The target was orotate phosphoribosyltransferase from unclassified Nitrospirota.

Target sequence: MDARQQLKEIIQKKALQIGRFTLAHGGESAYYIDAKQVINTPETGSLIGELIYGMIGDKHIDYIGGLMYGAIPIAFSVSHYAFYQQRKNIPVVSVRKEAKKHGTQKYIEGIIEKGGRIVVVEDVVSTGKSVLTAIERLKEAGLKIAMVISIVDRNMGGRESLRNYDYHPIFSIDELLTAS

Starting binder sequence: MRRREEEREEEAAELRDLLKFMRAYLRYFERLLREAIERGNPEAAERVRQMARFVRRFYREVLEELAEAQ

A model of the two together, with the target as the first chain:
Amino acid sequence: MDARQQLKEIIQKKALQIGRFTLAHGGESAYYIDAKQVINTPETGSLIGELIYGMIGDKHIDYIGGLMYGAIPIAFSVSHYAFYQQRKNIPVVSVRKEAKKHGTQKYIEGIIEKGGRIVVVEDVVSTGKSVLTAIERLKEAGLKIAMVISIVDRNMGGRESLRNYDYHPIFSIDELLTAS
Amino acid sequence: MRRREEEREEEAAELRDLLKFMRAYLRYFERLLREAIERGNPEAAERVRQMARFVRRFYREVLEELAEAQ
């Protein structure tokens, strides 16, 4: 069983709940998903790292990262896989929601060079607003966006929001809701 | 709609989860470091040390953020 199929099964068993759920805005949903249930372990991180590193392929990239805190376990998993398994150094860059109190980079954690190319990762994309915020901060810091990768896309407008970027969700919510 | 107190509690919970993840990876890096040293691979050992230093620095920053959120 390949890494994508293994990750799909883990998400379906541990992160996805089927039923009737009341949304914060009113209305109902047939599912609930919490990606934290699957991205915060070394075992699942190994699958994520291998899978995303493979999706990047031979593209030139300098960094991997995203918005704190959901992106960070994902970025570490990829960086670890690249460094230990493939002898490639891809440093992790984190984007804060709120500005730092000290230092010259108000929103960025990590050492960066202007013109560097970053892969942006995220656990779950709904509308894409949070990912776009992270992208904006990274561009302001002088980085170029090479790719955007999410574990799950909820089909709530994220693809449209990210239409100007090379965006690849690993799973759509529709695929995850399909019984095997 | 959220009150400021609820937002701080949710942030604190997220920070605690991130700290748990980082501790798990630090334990894993300790094992990898021992293995690299036992095999006489100083380049691999230094690569693991670099990752561990980054995680420890970030861990301290997250810990400070958690203290402010509480």

All structures and binding effects described here were computed, and none was measured.

The first step changed binder Tyr25 to Asn and Glu61 to Leu. Tyr25 had rested on target Pro42 and hydrogen-bonded to Ser77, while Glu61 lay near the like-charged target Glu109. Where these substitutions were made, predicted affinity was roughly preserved, and the starting design remained the parent, the best design so far. Asn25 made no steady contact, and Leu61 only grazed Glu109. Relief of charge repulsion may have offset the loss of the tyrosine's contacts.

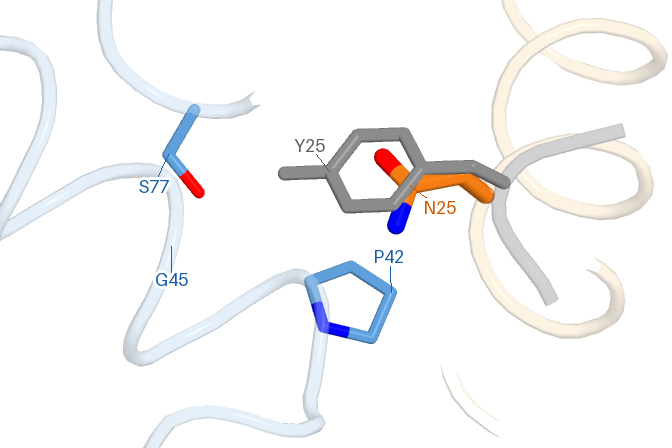
Binder Tyr25 to Asn near target Pro42 and Ser77, with the old side chain gray, the new one orange and target residues blue. These views use one predicted model apiece and draw its polar contacts as dashes; only those that persist from model to model count as bonds in the text.

The next step combined binder Tyr25 to Lys, Arg57 to Lys and Glu68 to Gly. Tyr25 had engaged target Pro42 and Ser77, Arg57 had no stable partner, and Glu68 formed a salt bridge with target Lys101. The variant was expected to show weaker binding than the parent and was discarded. It could not be placed reliably on the target, though a lost salt bridge and a helix-weakening glycine were plausible costs.

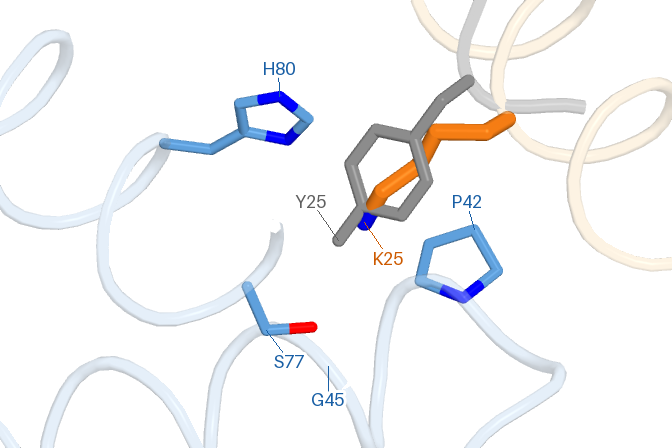
Binder Tyr25 to Lys near target Pro42, Ser77 and His80.

Binder Phe54, which lay in the second helix against target Phe76 and Val92, was then changed to Tyr. This substitution strengthened the modelled interaction and was carried forward. Tyr54 kept the same packing and added a hydrogen bond to the Val92 backbone, while binder Tyr25 gained contact with target His80. The hydroxyl probably supplied a polar anchor without disturbing the fit of the ring.

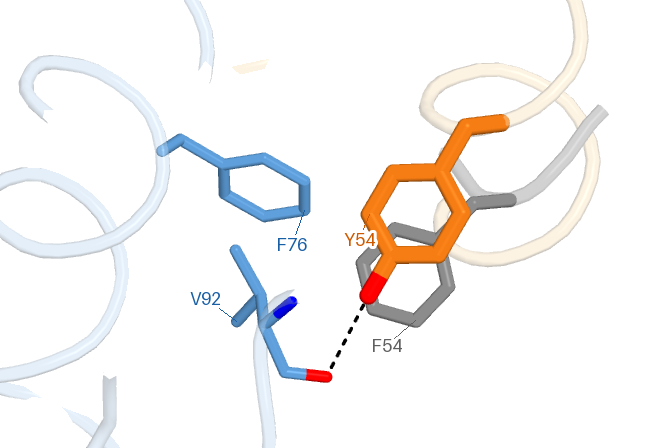
Binder Phe54 to Tyr beside target Phe76 and Val92.

The fourth step changed binder Phe21 to Met and Tyr54 to Ile. Phe21 had contacted target Asn40, Pro73 and Phe76, and Tyr54 had engaged target Phe76 and Val92. So edited, the binder was predicted to bind less strongly, and the parent was kept. The new contacts were uncertain, but both positions had lost a flat aromatic face, and isoleucine could not replace the tyrosine's hydrogen bond; either loss might have mattered.

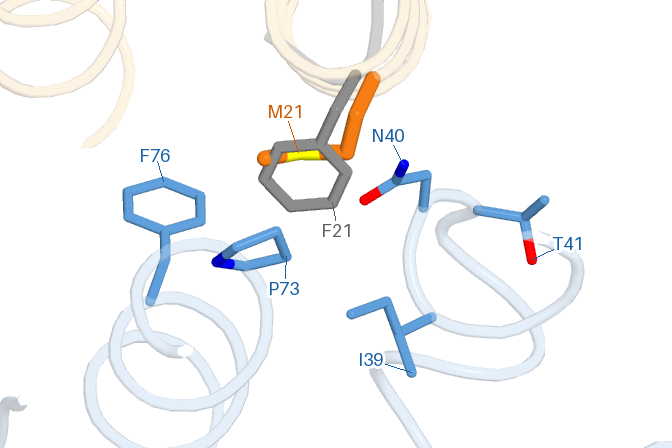
Binder Phe21 to Met near target Asn40, Pro73 and Phe76.

Glu14 to Leu and Phe29 to Ala followed, both in the binder's first helix. Glu14 had touched target Tyr69 and formed a salt bridge with Lys97, while Phe29 lay against target His80. Owing to these substitutions, the computed interaction was undermined, and neither was retained. No dependable binding geometry emerged. Removing a charge pair near one end of the interface and a ring near the other may have loosened the helix's hold.

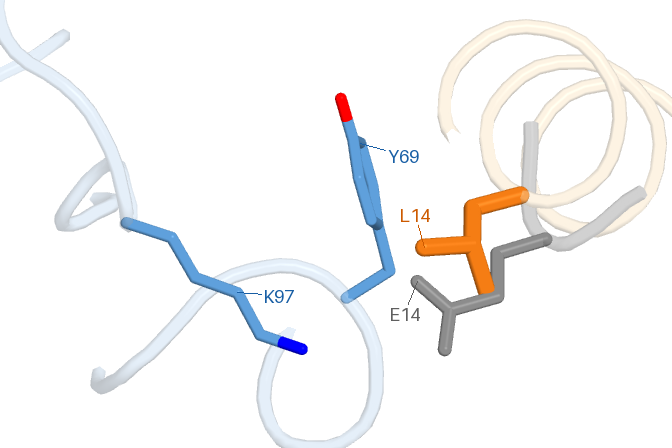
Binder Glu14 to Leu beside target Tyr69 and Lys97.

The sixth step paired binder Arg31 to Asn with Leu32 to Ile. Arg31 had no lasting target contact, whereas Leu32 leaned on target Tyr84. With this pair in place, predicted affinity fell, and the parent stood. The model left the new contacts unresolved. Both incoming residues favor helices less than those they replaced, which offered a possible explanation.

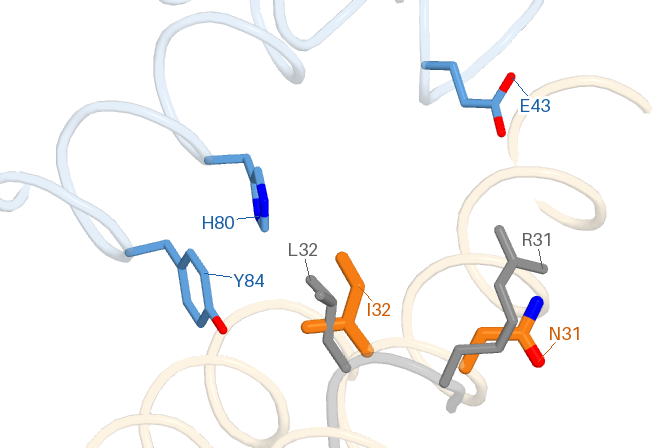
Binder Leu32 to Ile and Arg31 to Asn near target Glu43, His80 and Tyr84.

Binder Leu32 to Ile was next tried with Val48 to Ile; the original residues met target Tyr84 from different helices. The variant was expected to bind more weakly than the parent and was set aside. Its position on the target was uncertain. The recurrence of Ile32 suggested that a side chain branched close to the backbone suited this site poorly, although it was never tested alone.

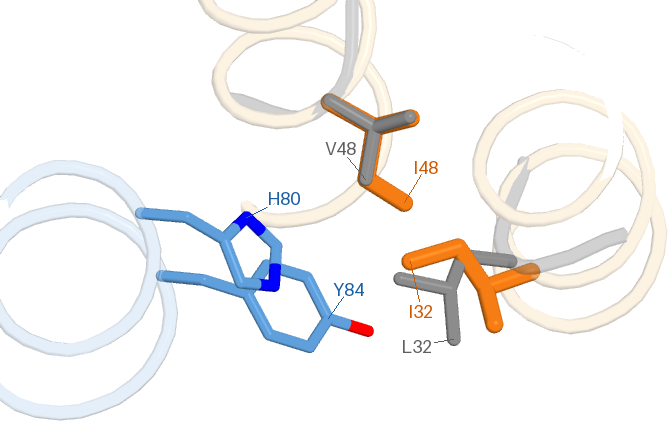
Binder Leu32 to Ile and Val48 to Ile, laid onto the parent's pose, near target His80 and Tyr84.

The eighth step changed binder Leu18 to Ile and Phe29 to Leu. Leu18 had nestled against target Tyr69, Ile72 and Pro73, and Phe29 against target His80. Together the substitutions weakened the predicted interaction and were dropped. Without a trustworthy structure the cause remained open, but, as in the fifth step, losing the aromatic ring beside His80 may have contributed.

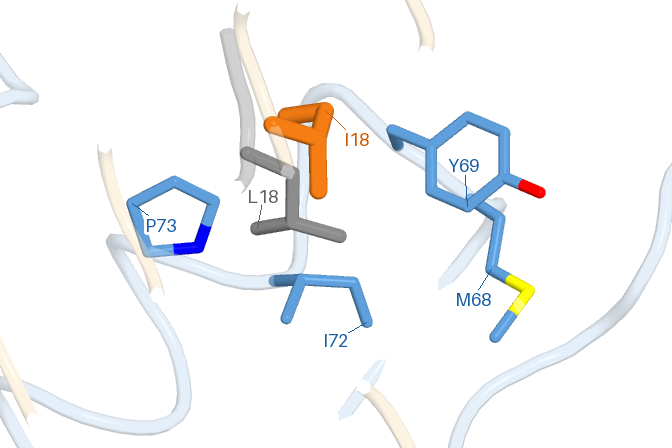
Binder Leu18 to Ile among target Met68, Tyr69, Ile72 and Pro73.

Binder Glu14 to Tyr was then combined with Glu65 to Trp. Glu14 had contacted target Tyr69 and paired with Lys97, and Glu65 had formed a salt bridge with target Arg96. Edited this way, the binder was computed to hold the target less strongly, leaving the parent unchanged. No convincing arrangement was found. The bulky rings may have fitted poorly, and the charge pairing with Lys97 had again been removed.

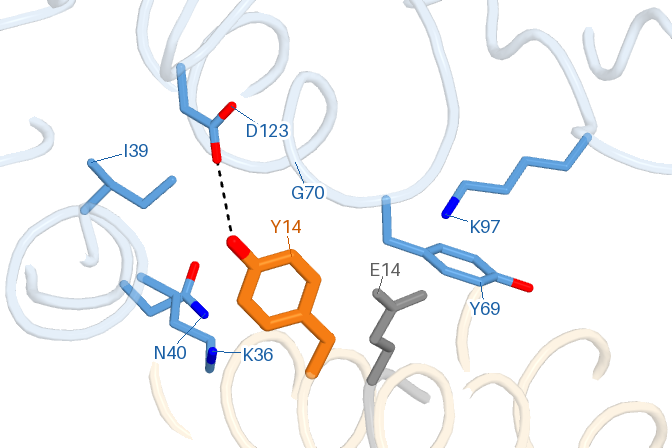
Binder Glu14 to Tyr near target Asn40, Tyr69 and Lys97.

The tenth step changed binder Asp17 to Thr and Ala44 to Pro. Asp17 had lain against target Tyr69, while Ala44 only brushed target Tyr84. Through these substitutions the modelled interaction was undermined, and the variant was abandoned. Its contacts could not be established. Proline lacks a backbone amide hydrogen and might have distorted the early part of the second helix, though the threonine could also have been responsible.

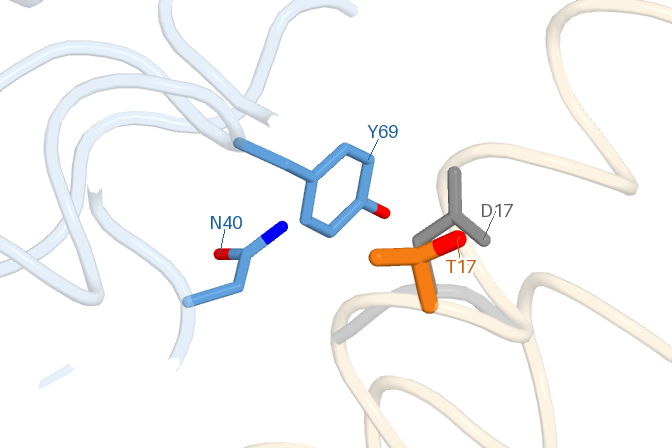
Binder Asp17 to Thr beside target Asn40 and Tyr69.

Next came binder Glu11 to Gln and Glu65 to Met. Glu11 had no steady partner, and Glu65 was salt-bridged to target Arg96. Where both substitutions were made, predicted affinity climbed, and the variant became the parent. Gln11 packed against target Tyr69 and hydrogen-bonded to it, while Met65 settled on target Met68. These contacts apparently outweighed the lost salt bridge, with flexible methionine perhaps fitting where tryptophan had not, but the two contributions could not be separated.

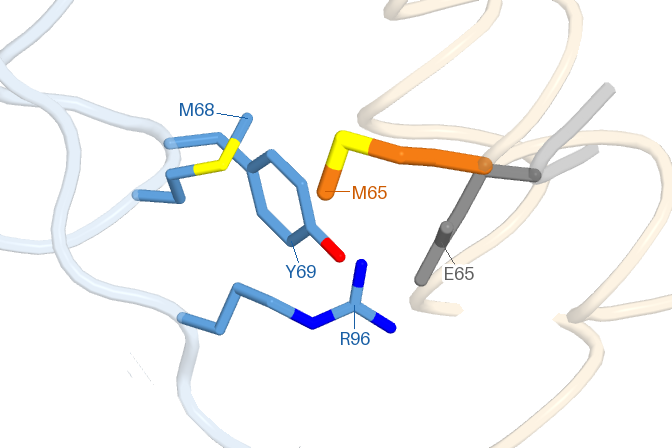
Binder Glu65 to Met near target Met68, Tyr69 and Arg96.

The twelfth step changed binder Leu18 to Tyr and Gln50 to Ile. In this parent, Leu18 touched target Ile72 and Pro73, and Gln50 touched target Phe83. The variant was expected to show far weaker binding than the parent and was rejected. No reliable complex was obtained. Tyrosine may have been too large and polar for the hydrophobic site around Ile72, although an effect of Ile50 could not be excluded.

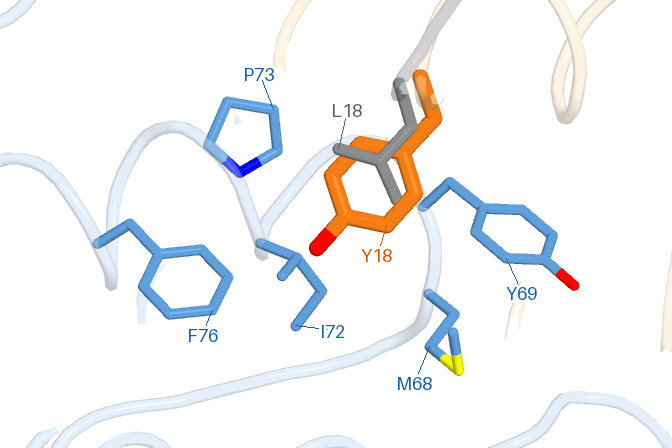
Binder Leu18 to Tyr among target Tyr69, Ile72, Pro73 and Phe76.

Binder Ala24 to Ile, Met51 to Leu and Phe58 to Trp were then introduced together. Ala24 scarcely reached target Pro42, Met51 lay on target His80 and Phe83, and Phe58 had no steady contact in this parent. The combination strengthened the computed interaction and was adopted. Ile24 packed against Pro42, Leu51 added target Tyr84 to the methionine's contacts, and Trp58 spread across target Phe76, Val92, Ser94, Glu109 and Gly110. Binder Tyr25 and Leu32 lost contact with His80 and Tyr84, respectively. Fuller coverage of the surface probably explained the gain, though no substitution was isolated.

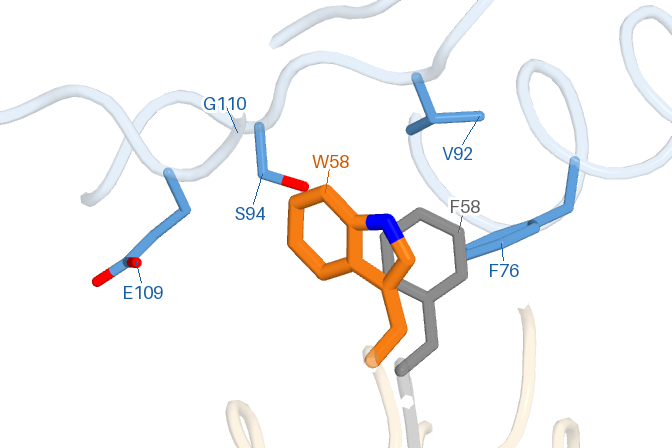
Binder Phe58 to Trp near target Phe76, Val92, Ser94, Glu109 and Gly110.

The fourteenth step changed binder Tyr25 to Met and Arg47 to Trp. Tyr25 had engaged target Pro42 and Ser77. Arg47 lay along target Phe83 and Tyr84 and hydrogen-bonded to the Tyr84 backbone, close to the like-charged target Arg87. With these changes, the binder was predicted to bind far less strongly, and the parent was retained. The variant's placement was unresolved. Since replacing Tyr25 had been tolerated in the first step, suspicion fell more on losing the arginine's reach and hydrogen bond, though this remained an inference.

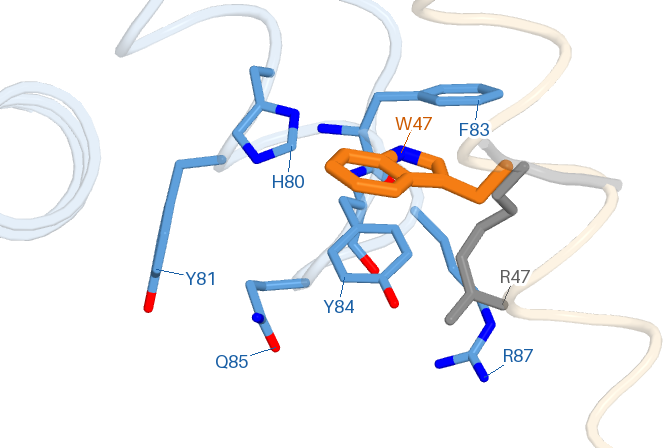
Binder Arg47 to Trp, laid onto the parent's pose, near target Phe83, Tyr84 and Arg87.

Binder Phe21 to Tyr was next paired with Met22 to Phe. Phe21 had contacted target Asn40, Pro73 and Phe76, and Met22 also touched Phe76. Owing to this pair, the predicted interaction was reinforced, and both were carried forward. Tyr21 preserved the ring's contacts and hydrogen-bonded to the Pro73 backbone, while Phe22 lay against Phe76. Binder Tyr25 gained packing with target Thr41 and His80 but lost its bond to Ser77. As at position 54, an added hydroxyl may have anchored an already seated ring, although Phe22 could have contributed too.

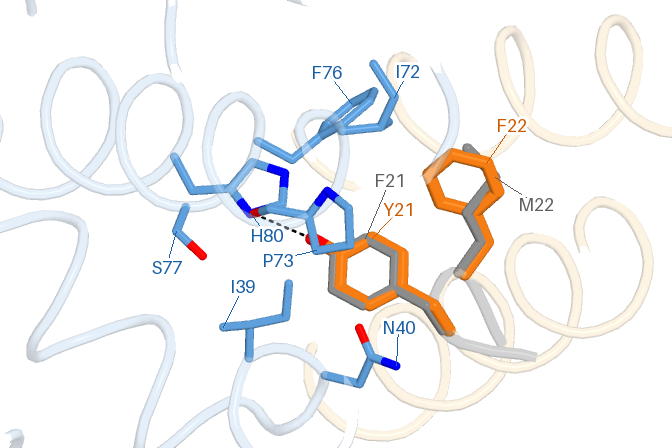
Binder Phe21 to Tyr and Met22 to Phe near target Asn40, Pro73 and Phe76.

The sixteenth step combined binder Arg3 to Pro, Gln11 to Leu, Leu18 to Ile and Glu61 to Ile. Arg3 had no stable contact, Gln11 by now only skimmed target Glu98, Leu18 touched target Met68, Tyr69 and Ile72, and Glu61 remained near target Glu109. Where these substitutions were made, modelled affinity rose, and the variant was accepted. Pro3 made no steady contact, Leu11 met Tyr69, Ile18 kept Tyr69 and Ile72, and Ile61 packed against Glu109. Binder Phe22 gained contact with Ile72, while binder Met65 lost contact with Glu109. Added nonpolar packing and reduced repulsion were plausible causes. Ile18 was evidently tolerable here, pointing tentatively to Leu29 as the liability in the eighth step.

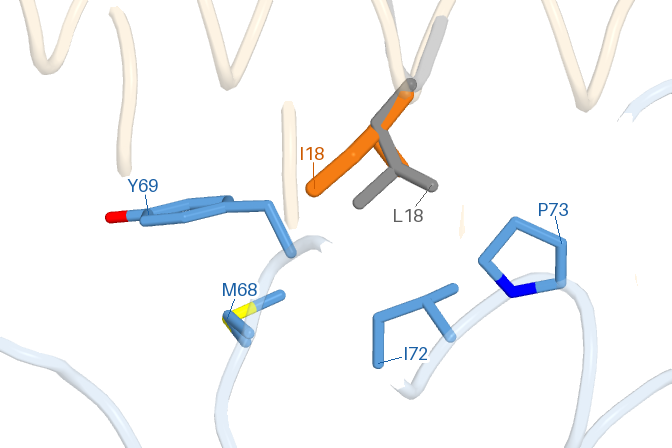
Binder Leu18 to Ile beside target Met68, Tyr69, Ile72 and Pro73.

This variant was the best overall, with a confidently modelled interface and far stronger predicted binding than the starting design.

Final binder sequence: MRPREEEREELAAELRDILKYFRIYLRYFERLLREAIERGNPEAAERVRQLARYVRRWYRIVLEMLAEAQ

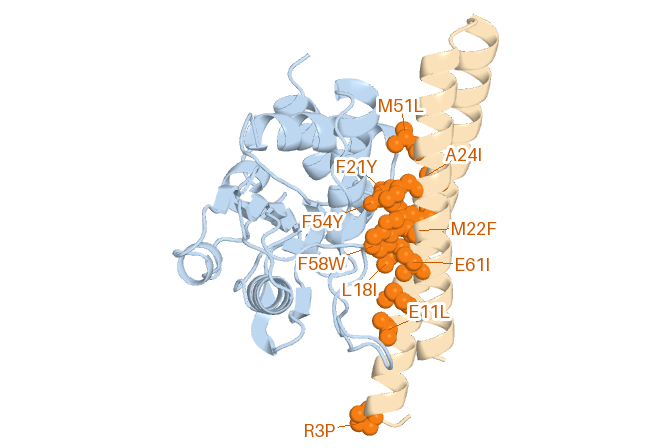
The whole final complex, with the target pale blue, the binder pale orange and side chains that differ from the start as orange spheres.

Taken together, the predictions favored an aromatic core around target Phe76, built from binder Tyr21, Phe22, Tyr54 and Trp58. The tyrosines also hydrogen-bonded to the target backbone at Pro73 and Val92, and Tyr54 provided the only gain traced to a single substitution. Around this core, nonaromatic hydrophobic side chains were favored: binder Leu11 and Ile18 at target Tyr69, Ile24 at target Pro42, Leu51 at target His80, Phe83 and Tyr84, and Met65 at target Met68. Beside target Glu109, the best design carried isoleucine at position 61 in place of an acid.

The predictions also favored keeping binder Glu14 opposite target Lys97, Phe29 against target His80, and Leu32 and Arg47 near target Tyr84. Variants fared worse when they removed the core rings, placed bulky aromatics at binder positions 14, 18, 47 or 65, or introduced proline or glycine into the second helix. Because those substitutions always came in combination, each remained a likely liability rather than an established one.